# Mutating a helical minibinder against an AraC/XylS regulator

The starting design was an 81-residue, four-helix minibinder lying against a largely helical surface of an AraC/XylS-family transcriptional regulator from Bacillota. All structures here, and all gains, losses and ties in binding, were computed rather than measured.

Target sequence: MRKEELFLHLLEELIRHYSDVTFLSSVPEPSDEVKMVCEFLEEHYAENVTLNDLSELTGWSKYHLLRSFTKQKGITPNSYMETIRINQAKKLLEQVVRPIDAAFQTGFSDQSHMTKFFKRQVGLTPKQYMKIFEKELHR

Starting binder: SPEEVREEVEAQVALVRDLFGKSGIRLSRKELRRALQNTPGFTEELIEEVLDYLYPDDPEAEFSIPAIVDEVRPFLKSLDQ

Co-folded model of the target and the binder:
């Protein structure tokens, strides 16, 4: 199971990095179903949201959902949710919430996975990022 | 669940083939290393194992994204015993 999750993460990274996001700039607005998925993920990002949950939400098959969302957004629904989780974790770390608590509150399964996603997106580890703001709270 | 992860993997493999099957995108060892380094869960040791598997002797070798996906999946499964 862990190796399947690693492989899934690799698939998502290859799609994220190499899919042509110019597709998105040629489409003025996402479809109603893709908007619905985005809104659902923005509300439920801290929960265990599965592709099956999104399939039920939209009435689309898993493949059609994945294809349509990725074609319109340039990333998979899971990658979209992870981006939201990291943005929320940034806010918590700016308030000097411990990295392990930030991971829990934003829906990551463990701190080490949050750390990798966070560093990829932000450029610093969660601990390094939080440390920038510690002096402000001690003023 | 394990079944949900497998179903998602199958759907994303199909998506990769749709997105990149006719693209001219090919990855060198260096480019795949960067992707693996940005991928959560890959240790430096595992990254080198994957790269040595796909790029054993030719520093100029490049592979399409679908070809990489097709080779890496069974390789990772072999490491589970």
């Amino acid at each position: 199971m862990r190796k399947e999750e690693l492989f899934l993460h690799l698939l998502e990274e290859l799609i994220r990095h190499y899919s042509d996001v110019t597709f998105l700039s040629s489409v003025p607005e996402p479809s109603d179903e893709v908007k619905m998925v985005c809104e659902f993920l923005e509300e439920h990002y801290a929960e265990n949201v599965t592709l099956n949950d999104l399939s039920e939400l939209t009435g689309w098959s898993k493949y059609h959902l994945l294809r349509s969302f990725t074609k319109q957004k340039g990333i998979t629904p899971n990658s979209y949710m992870e981006t939201i989780r990291i943005n929320q974790a940034k806010k918590l770390l700016e308030q000097v919430v411990r990295p392990i608590d930030a991971a829990f509150q934003t829906g990551f399964s463990d701190q080490s996975h949050m750390t990798k996603f966070f560093k990829r997106q932000v450029g610093l580890t969660p601990k390094q990022y939080m440390k920038i703001f510690e002096k402000e709270l001690h003023r | 669940s394990p079944e949900e992860v497998r179903e998602e993997v199958e759907a994303q493999v199909a998506l990769v083939r749709d997105l990149f099957g006719k693209s001219g995108i090919r990855l060198s060892r260096k480019e795949l290393r960067r992707a693996l380094q940005n991928t959560p869960g890959f240790t430096e040791e595992l990254i080198e194992e994957v790269l040595d598997y796909l790029y054993p002797d030719d520093p100029e070798a490049e592979f399409s994204i679908p070809a990489i996906v097709d080779e890496v999946r069974p390789f990772l499964k072999s490491l589970d015993q």

Binder helix 1 supplied much of the interface, running over target Phe7, Leu8, Leu11 and Ile15, with Glu7 and Asp18 reaching target Lys62, Arg67 and Lys71. Helix 2 and the following loop covered target His9 and Leu10, while helix 4 closed over target Phe7 and paired with target Glu4. Each variant was built on the best design so far, the template. Residues belong to the binder unless identified as the target's.

## Asp18→His + Pro40→Leu

With Asp18→His + Pro40→Leu, predicted binding went down. His18 gave up the salt bridges to target Arg67 and Lys71, and Leu40 held target His9 but left target Lys116 and Phe117. The pose also shifted, so the damage may have spread beyond either site.

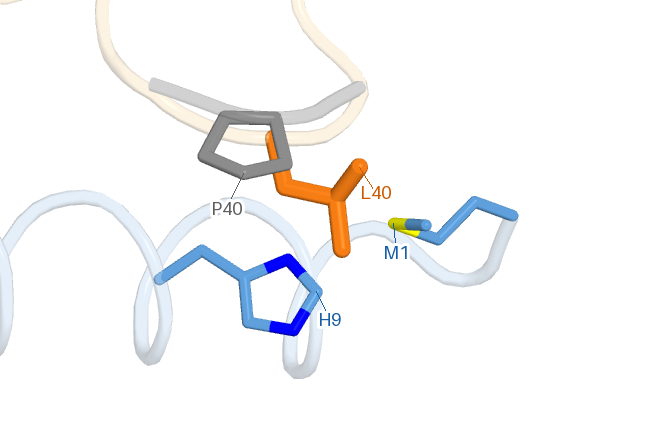
Pro40→Leu near target Met1 and His9, with the old binder laid onto the new pose (old side chain gray, new orange, target residues blue). Each close-up shows one of several predicted models, with close polar atoms joined by dashes; the description keeps to bonds found in a majority of the models.

## Gln12→Tyr + Val69→Ala

The computed binding outlook for Gln12→Tyr + Val69→Ala was strongly positive. Tyr12 kept glutamine's hydrogen bond to target Glu12 and its packing against target Leu8, Leu11 and Leu66, while extending to target Ile15. A large ring with a polar tip plausibly suited this greasy patch with an acidic edge. Ala69 let go of target Leu11 but still met target Phe7. Both mutations entered the template, their separate contributions unknown.

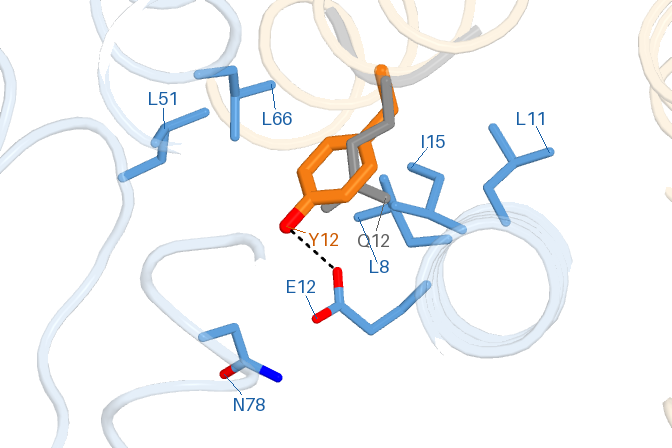
Gln12→Tyr among target Leu8, Leu11, Glu12, Ile15 and Leu66.

## Asp18→Ser + Leu19→Phe

Once Asp18→Ser + Leu19→Phe was made, the binder was predicted to grip more loosely than the template. Ser18 replaced the salt bridges with hydrogen bonds to target Tyr63 and Arg67, perhaps a poor exchange beside a basic surface. Phe19 lay against target Thr70 and Lys71, abandoning target Ile15.

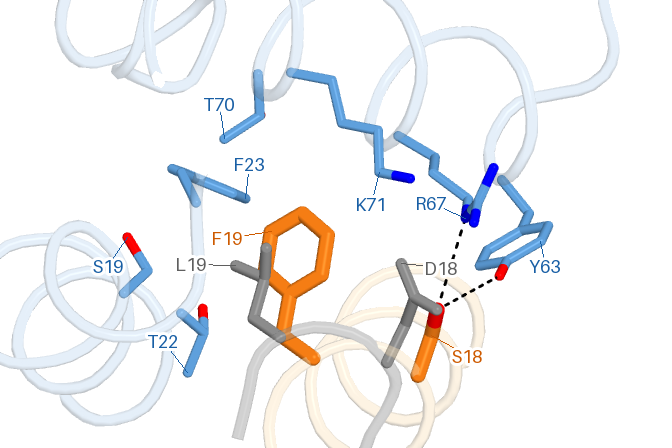
Asp18→Ser and Leu19→Phe with target Tyr63, Arg67, Thr70 and Lys71.

## Tyr12→Ile + Leu36→Tyr

With Tyr12→Ile + Leu36→Tyr, modelled binding fell sharply. The shorter Ile12 reached only target Leu8 and Leu11 and could offer no side-chain hydrogen bond to target Glu12. Tyr36 met target Leu10 as leucine had, so the visible loss lay mostly around position 12.

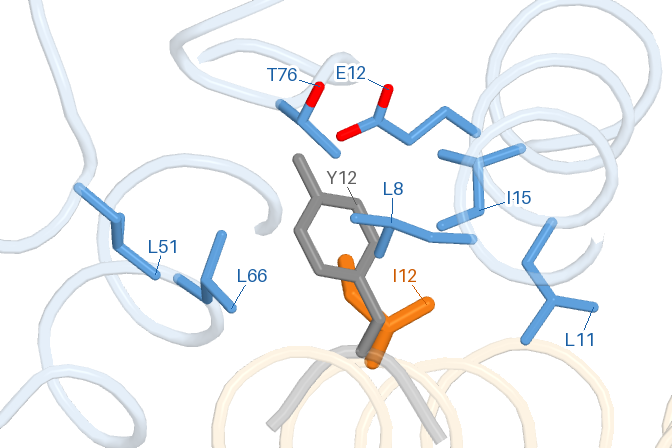
Tyr12→Ile beside target Leu8, Leu11, Glu12 and Ile15.

## Tyr12→Arg + Ala69→Val

For Tyr12→Arg + Ala69→Val, the predicted outlook was strongly negative. Arg12 formed a salt bridge with target Glu12 but lost target Ile15 and Leu66, while Val69 regained target Leu11. The binder shifted and Glu7 parted from target Lys62. The new charge pair apparently could not make up for these losses.

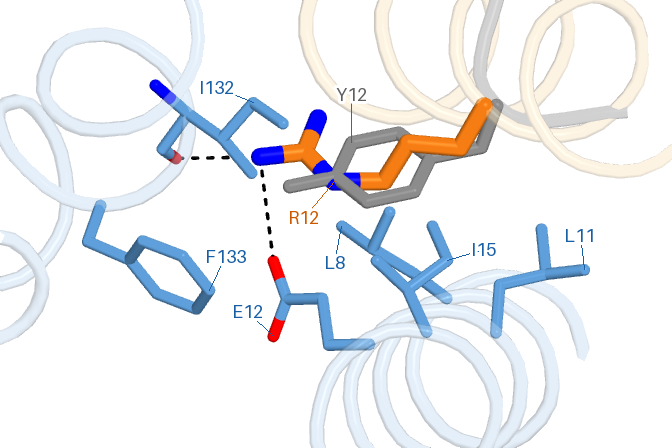
Tyr12→Arg near target Leu8, Leu11 and Glu12, with the old binder laid onto the new pose.

## Thr39→Ser + Pro40→Glu

After Thr39→Ser + Pro40→Glu, the expected grip was about as tight as the template's, and the pair was not kept. Ser39 lost target Leu10 and Glu40 lost target Phe117, but the backbone hydrogen bond to target His9 survived. Some of this loop's side-chain packing seemed dispensable.

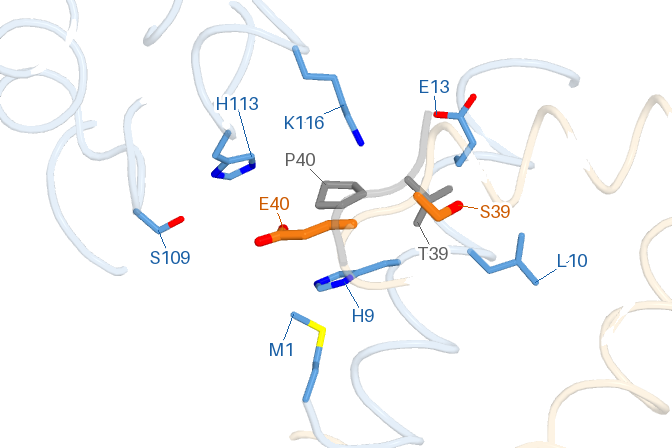
Thr39→Ser and Pro40→Glu with target His9, Leu10 and His113.

## Phe42→Ile + Val72→Glu

Phe42→Ile + Val72→Glu sent predicted binding steeply down. Ile42 retained target Leu6 without reaching target Leu10. Glu72 made no lasting contact where valine had touched target Phe7, an aromatic surface probably ill suited to a carboxylate. Ile68 and Phe75 picked up that ring, but Val13 lost it.

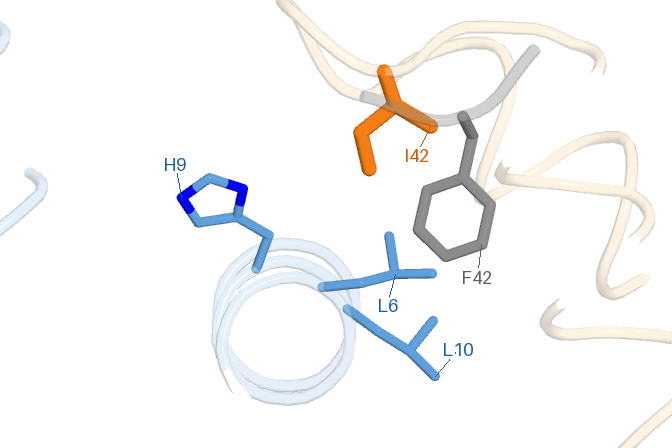
Phe42→Ile beside target Leu6, His9 and Leu10.

## Pro40→Thr + Ile65→Asp

The computed outlook for Pro40→Thr + Ile65→Asp was very poor. The binder could not be placed reliably, so there were no new contacts to read. In the template, Pro40 had rested against target His9, His113 and Phe117, and Ile65 against target Leu14 and Tyr18. Burying a charge on the latter patch could be costly, as could loosening the loop.

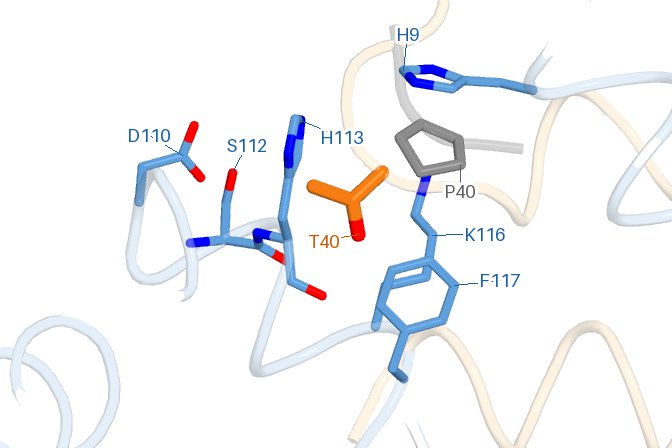
Pro40→Thr near target His9, His113 and Phe117, with the variant laid onto the template's pose.

## Ala14→Glu + Arg73→Ala

Carrying Ala14→Glu + Arg73→Ala, the binder was predicted to hold about as firmly as the template, which was retained. Glu14 stayed against target Tyr63 and Ala73 against target Phe7. The salt bridge from Arg73 to target Glu4 disappeared, as did the contact between Tyr12 and target Ile15, suggesting that neither was essential here.

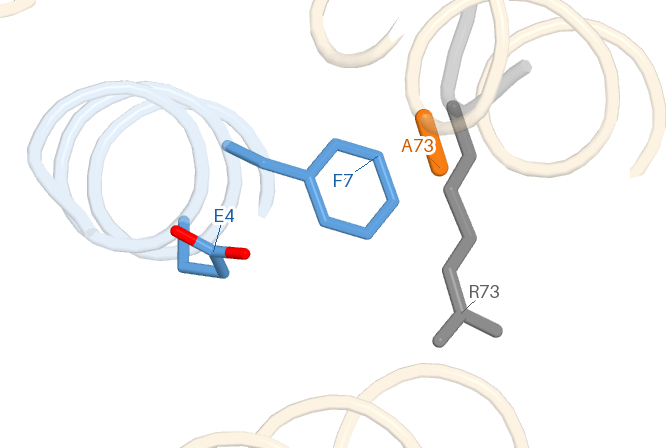
Arg73→Ala beside target Glu4 and Phe7.

## Val16→Ile + Lys30→Arg

With Val16→Ile + Lys30→Arg, modelled binding stayed put, and so did the template. Ile16 touched target Leu11 and Ile15 just as valine had, its extra carbon finding no new partner. Position 30 had no persistent hold on the target with either side chain.

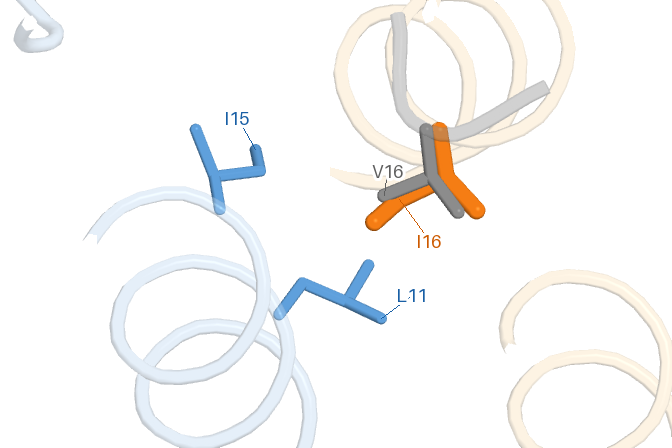
Val16→Ile against target Leu11 and Ile15.

## Glu7→Asn + Glu8→Leu

The predicted outlook for Glu7→Asn + Glu8→Leu was far worse than the template's. Leu8 preserved the packing against target Leu8 and Leu51, but Asn7 lost the salt bridge to target Lys62, and Ala11 came away from target Lys62 and Tyr63. This edge of helix 1 may have lost its tether.

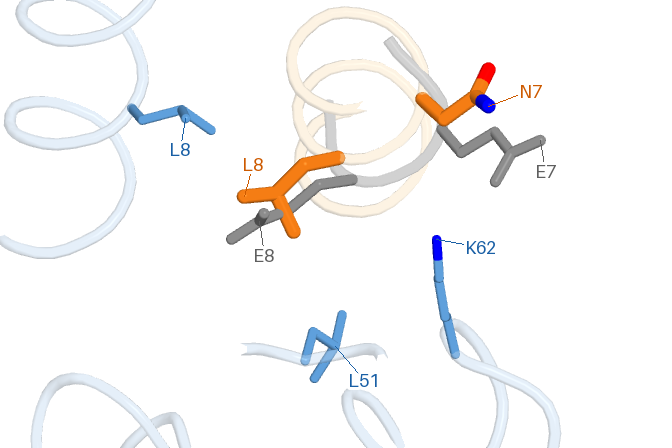
Glu7→Asn and Glu8→Leu with target Leu8, Leu51 and Lys62.

## Val9→Ile + Phe20→Arg

Once Val9→Ile + Phe20→Arg was introduced, the modelled grip was much looser. Ile9 kept valine's partners, whereas Arg20 found nothing stable in place of phenylalanine's packing against target Ile15, Tyr18 and Ser19. Neighbouring Leu19 also left target Ile15. A flexible, charged side chain was probably a poor substitute on this mostly nonpolar patch.

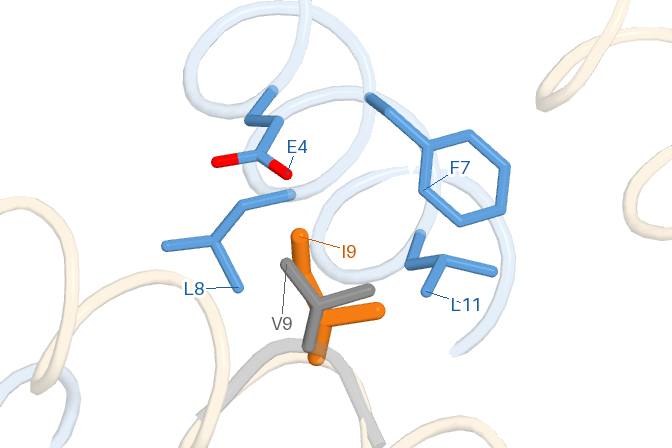
Val9→Ile near target Glu4, Phe7 and Leu8, with the old binder laid onto the new pose.

## Ala35→Leu + Leu46→Met

Ala35→Leu + Leu46→Met left predicted binding about where it was, and was not adopted. Both positions had only grazed the target. Leu35 now lay against target Glu13, Leu14, His17 and Tyr18, and Met46 against target Leu6. However, Leu36 and Thr39 lost target Leu10, so gains and losses may have cancelled.

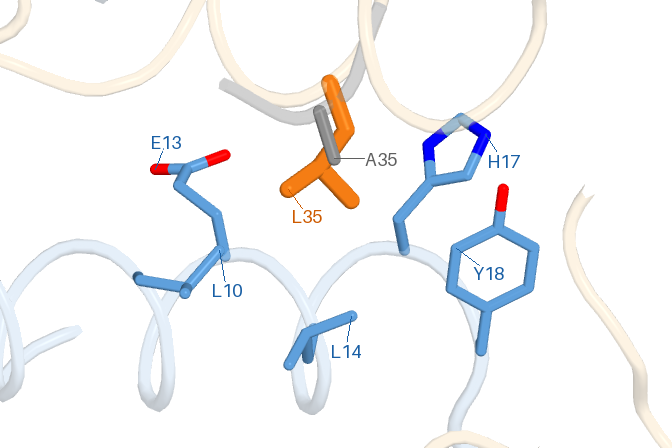
Ala35→Leu among target Glu13, Leu14, His17 and Tyr18.

## Ala11→Gly + Lys77→Arg

For Ala11→Gly + Lys77→Arg, the computed outlook was strongly unfavorable. Glycine removed the methyl group that had nestled against target Lys62 and Tyr63, and it also tends to destabilize helices. Arg77 only brushed target Glu4, where lysine had made a salt bridge. Either change could have contributed.

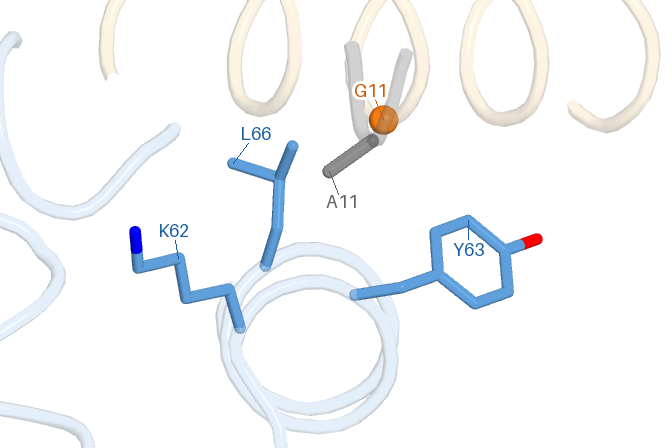
Ala11→Gly beside target Lys62, Tyr63 and Leu66.

## Val9→Leu + Tyr12→Met

After Val9→Leu + Tyr12→Met, the binder was expected to hold less tightly than the template. Leu9 kept the same neighbours. Met12 covered much of tyrosine's site, exchanging target Ile15 for target Thr76, but lacked the hydrogen bond to target Glu12. Arg73 also lost its salt bridge. Hydrophobic reach alone may not have replaced tyrosine.

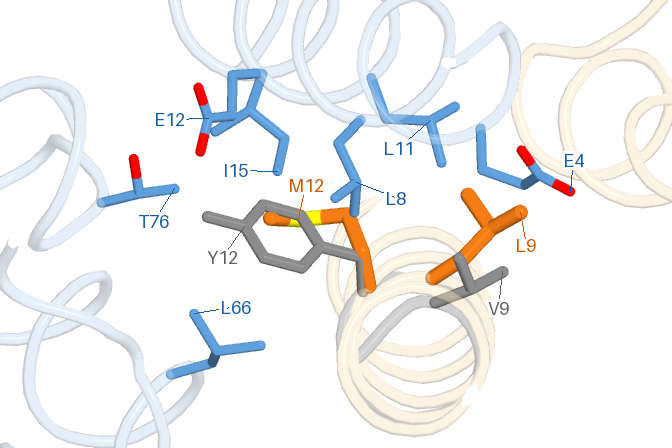
Val9→Leu and Tyr12→Met with target Glu4, Leu8, Glu12, Leu66 and Thr76.

## Glu8→Asn + Thr39→Ser

With Glu8→Asn + Thr39→Ser, predicted binding went up. Asn8 stayed against target Leu8 and Leu51 and added a hydrogen bond to target Lys62. Ser39 again released target Leu10, while Asn38 gained a hydrogen bond to target Glu13. The new polar links offered a plausible explanation, although neither mutation was tested alone. Both joined the template.

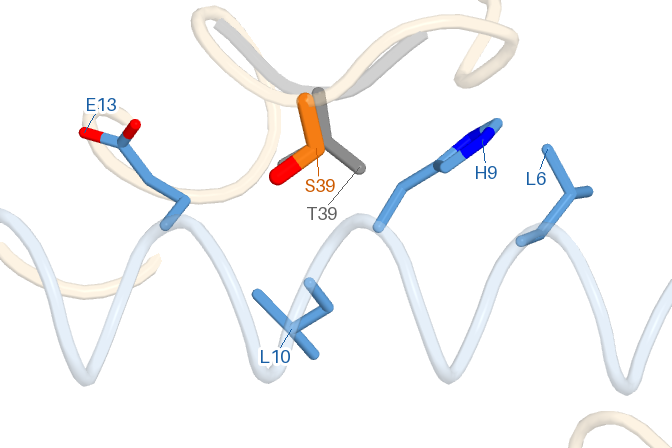
Thr39→Ser near target Leu6, His9, Leu10 and Glu13.

## Glu7→Thr + Leu36→Met

The modelled outlook for Glu7→Thr + Leu36→Met was neutral, leaving the template unchanged. Thr7 replaced the salt bridge to target Lys62 with a hydrogen bond, and Met36 took over leucine's contact with target Leu10. With Asn8 present, an uncharged partner at position 7 seemed sufficient.

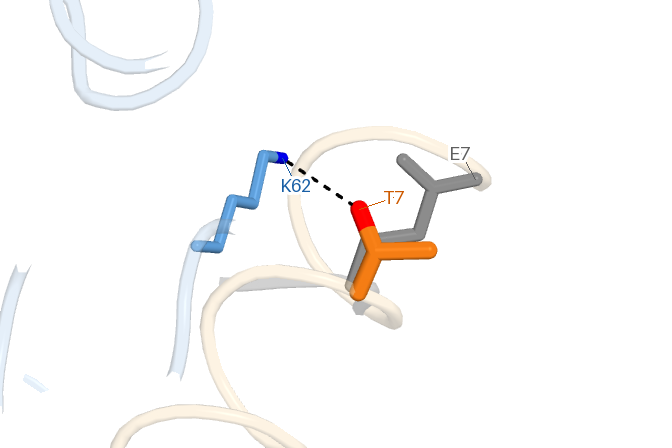
Glu7→Thr beside target Lys62.

## Tyr12→Ile + Leu19→Ser

Once Tyr12→Ile + Leu19→Ser was made, the predicted grip was far weaker than the template's. Ile12 lost the hydrogen bond to target Glu12, and Ser19 merely skimmed target Thr22 and Phe23. Both positions withdrew from target Ile15, probably leaving that hydrophobic surface poorly covered.

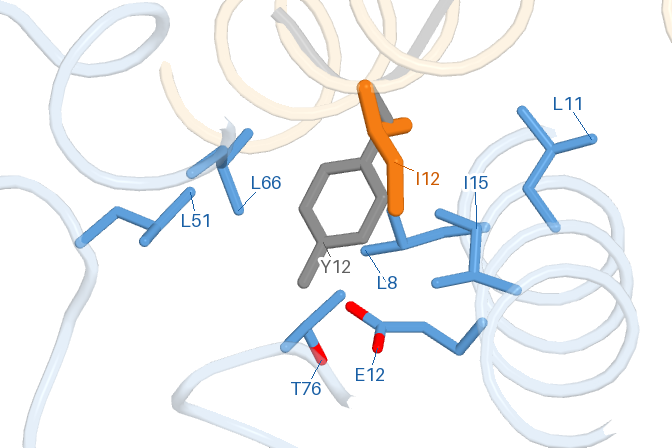
Tyr12→Ile among target Leu8, Leu11, Glu12, Ile15 and Leu66.

## The best design and what the target wants

The best design carried Glu8→Asn + Gln12→Tyr + Thr39→Ser + Val69→Ala. It was predicted to bind far better than the start, with a confidently modelled interface.

Final binder: SPEEVRENVEAYVALVRDLFGKSGIRLSRKELRRALQNSPGFTEELIEEVLDYLYPDDPEAEFSIPAIADEVRPFLKSLDQ

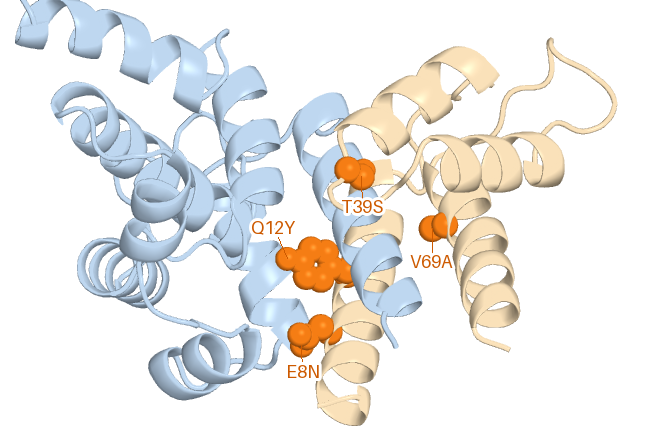
The whole final complex, with the target pale blue, the binder pale orange and side chains that differ from the start as orange spheres.

The predictions favored a helix 1 that covered the target's hydrophobic stretch from Phe7 to Tyr18 while satisfying its polar edges. At position 12 they favored tyrosine, combining bulk with a hydrogen bond to target Glu12. Variants with glutamine, isoleucine, arginine or methionine all fared worse, though each also differed elsewhere. The better designs kept a polar partner for target Lys62 at position 7, with asparagine at 8 in the best. They also kept alanine at 11, an acid at 18 facing target Arg67 and Lys71, and leucine and phenylalanine at 19 and 20 over target Ile15.

Beyond helix 1, the models favored retaining nonpolar side chains at 42, 65 and 72, and tolerated the substitutions tried at 35, 39, 46 and 73. As far as paired mutations could show, the things to avoid were charges at 20, 65 or 72, glycine at 11, loss of the acid at 18, and any change that cut the link to target Lys62 or gave up tyrosine at 12.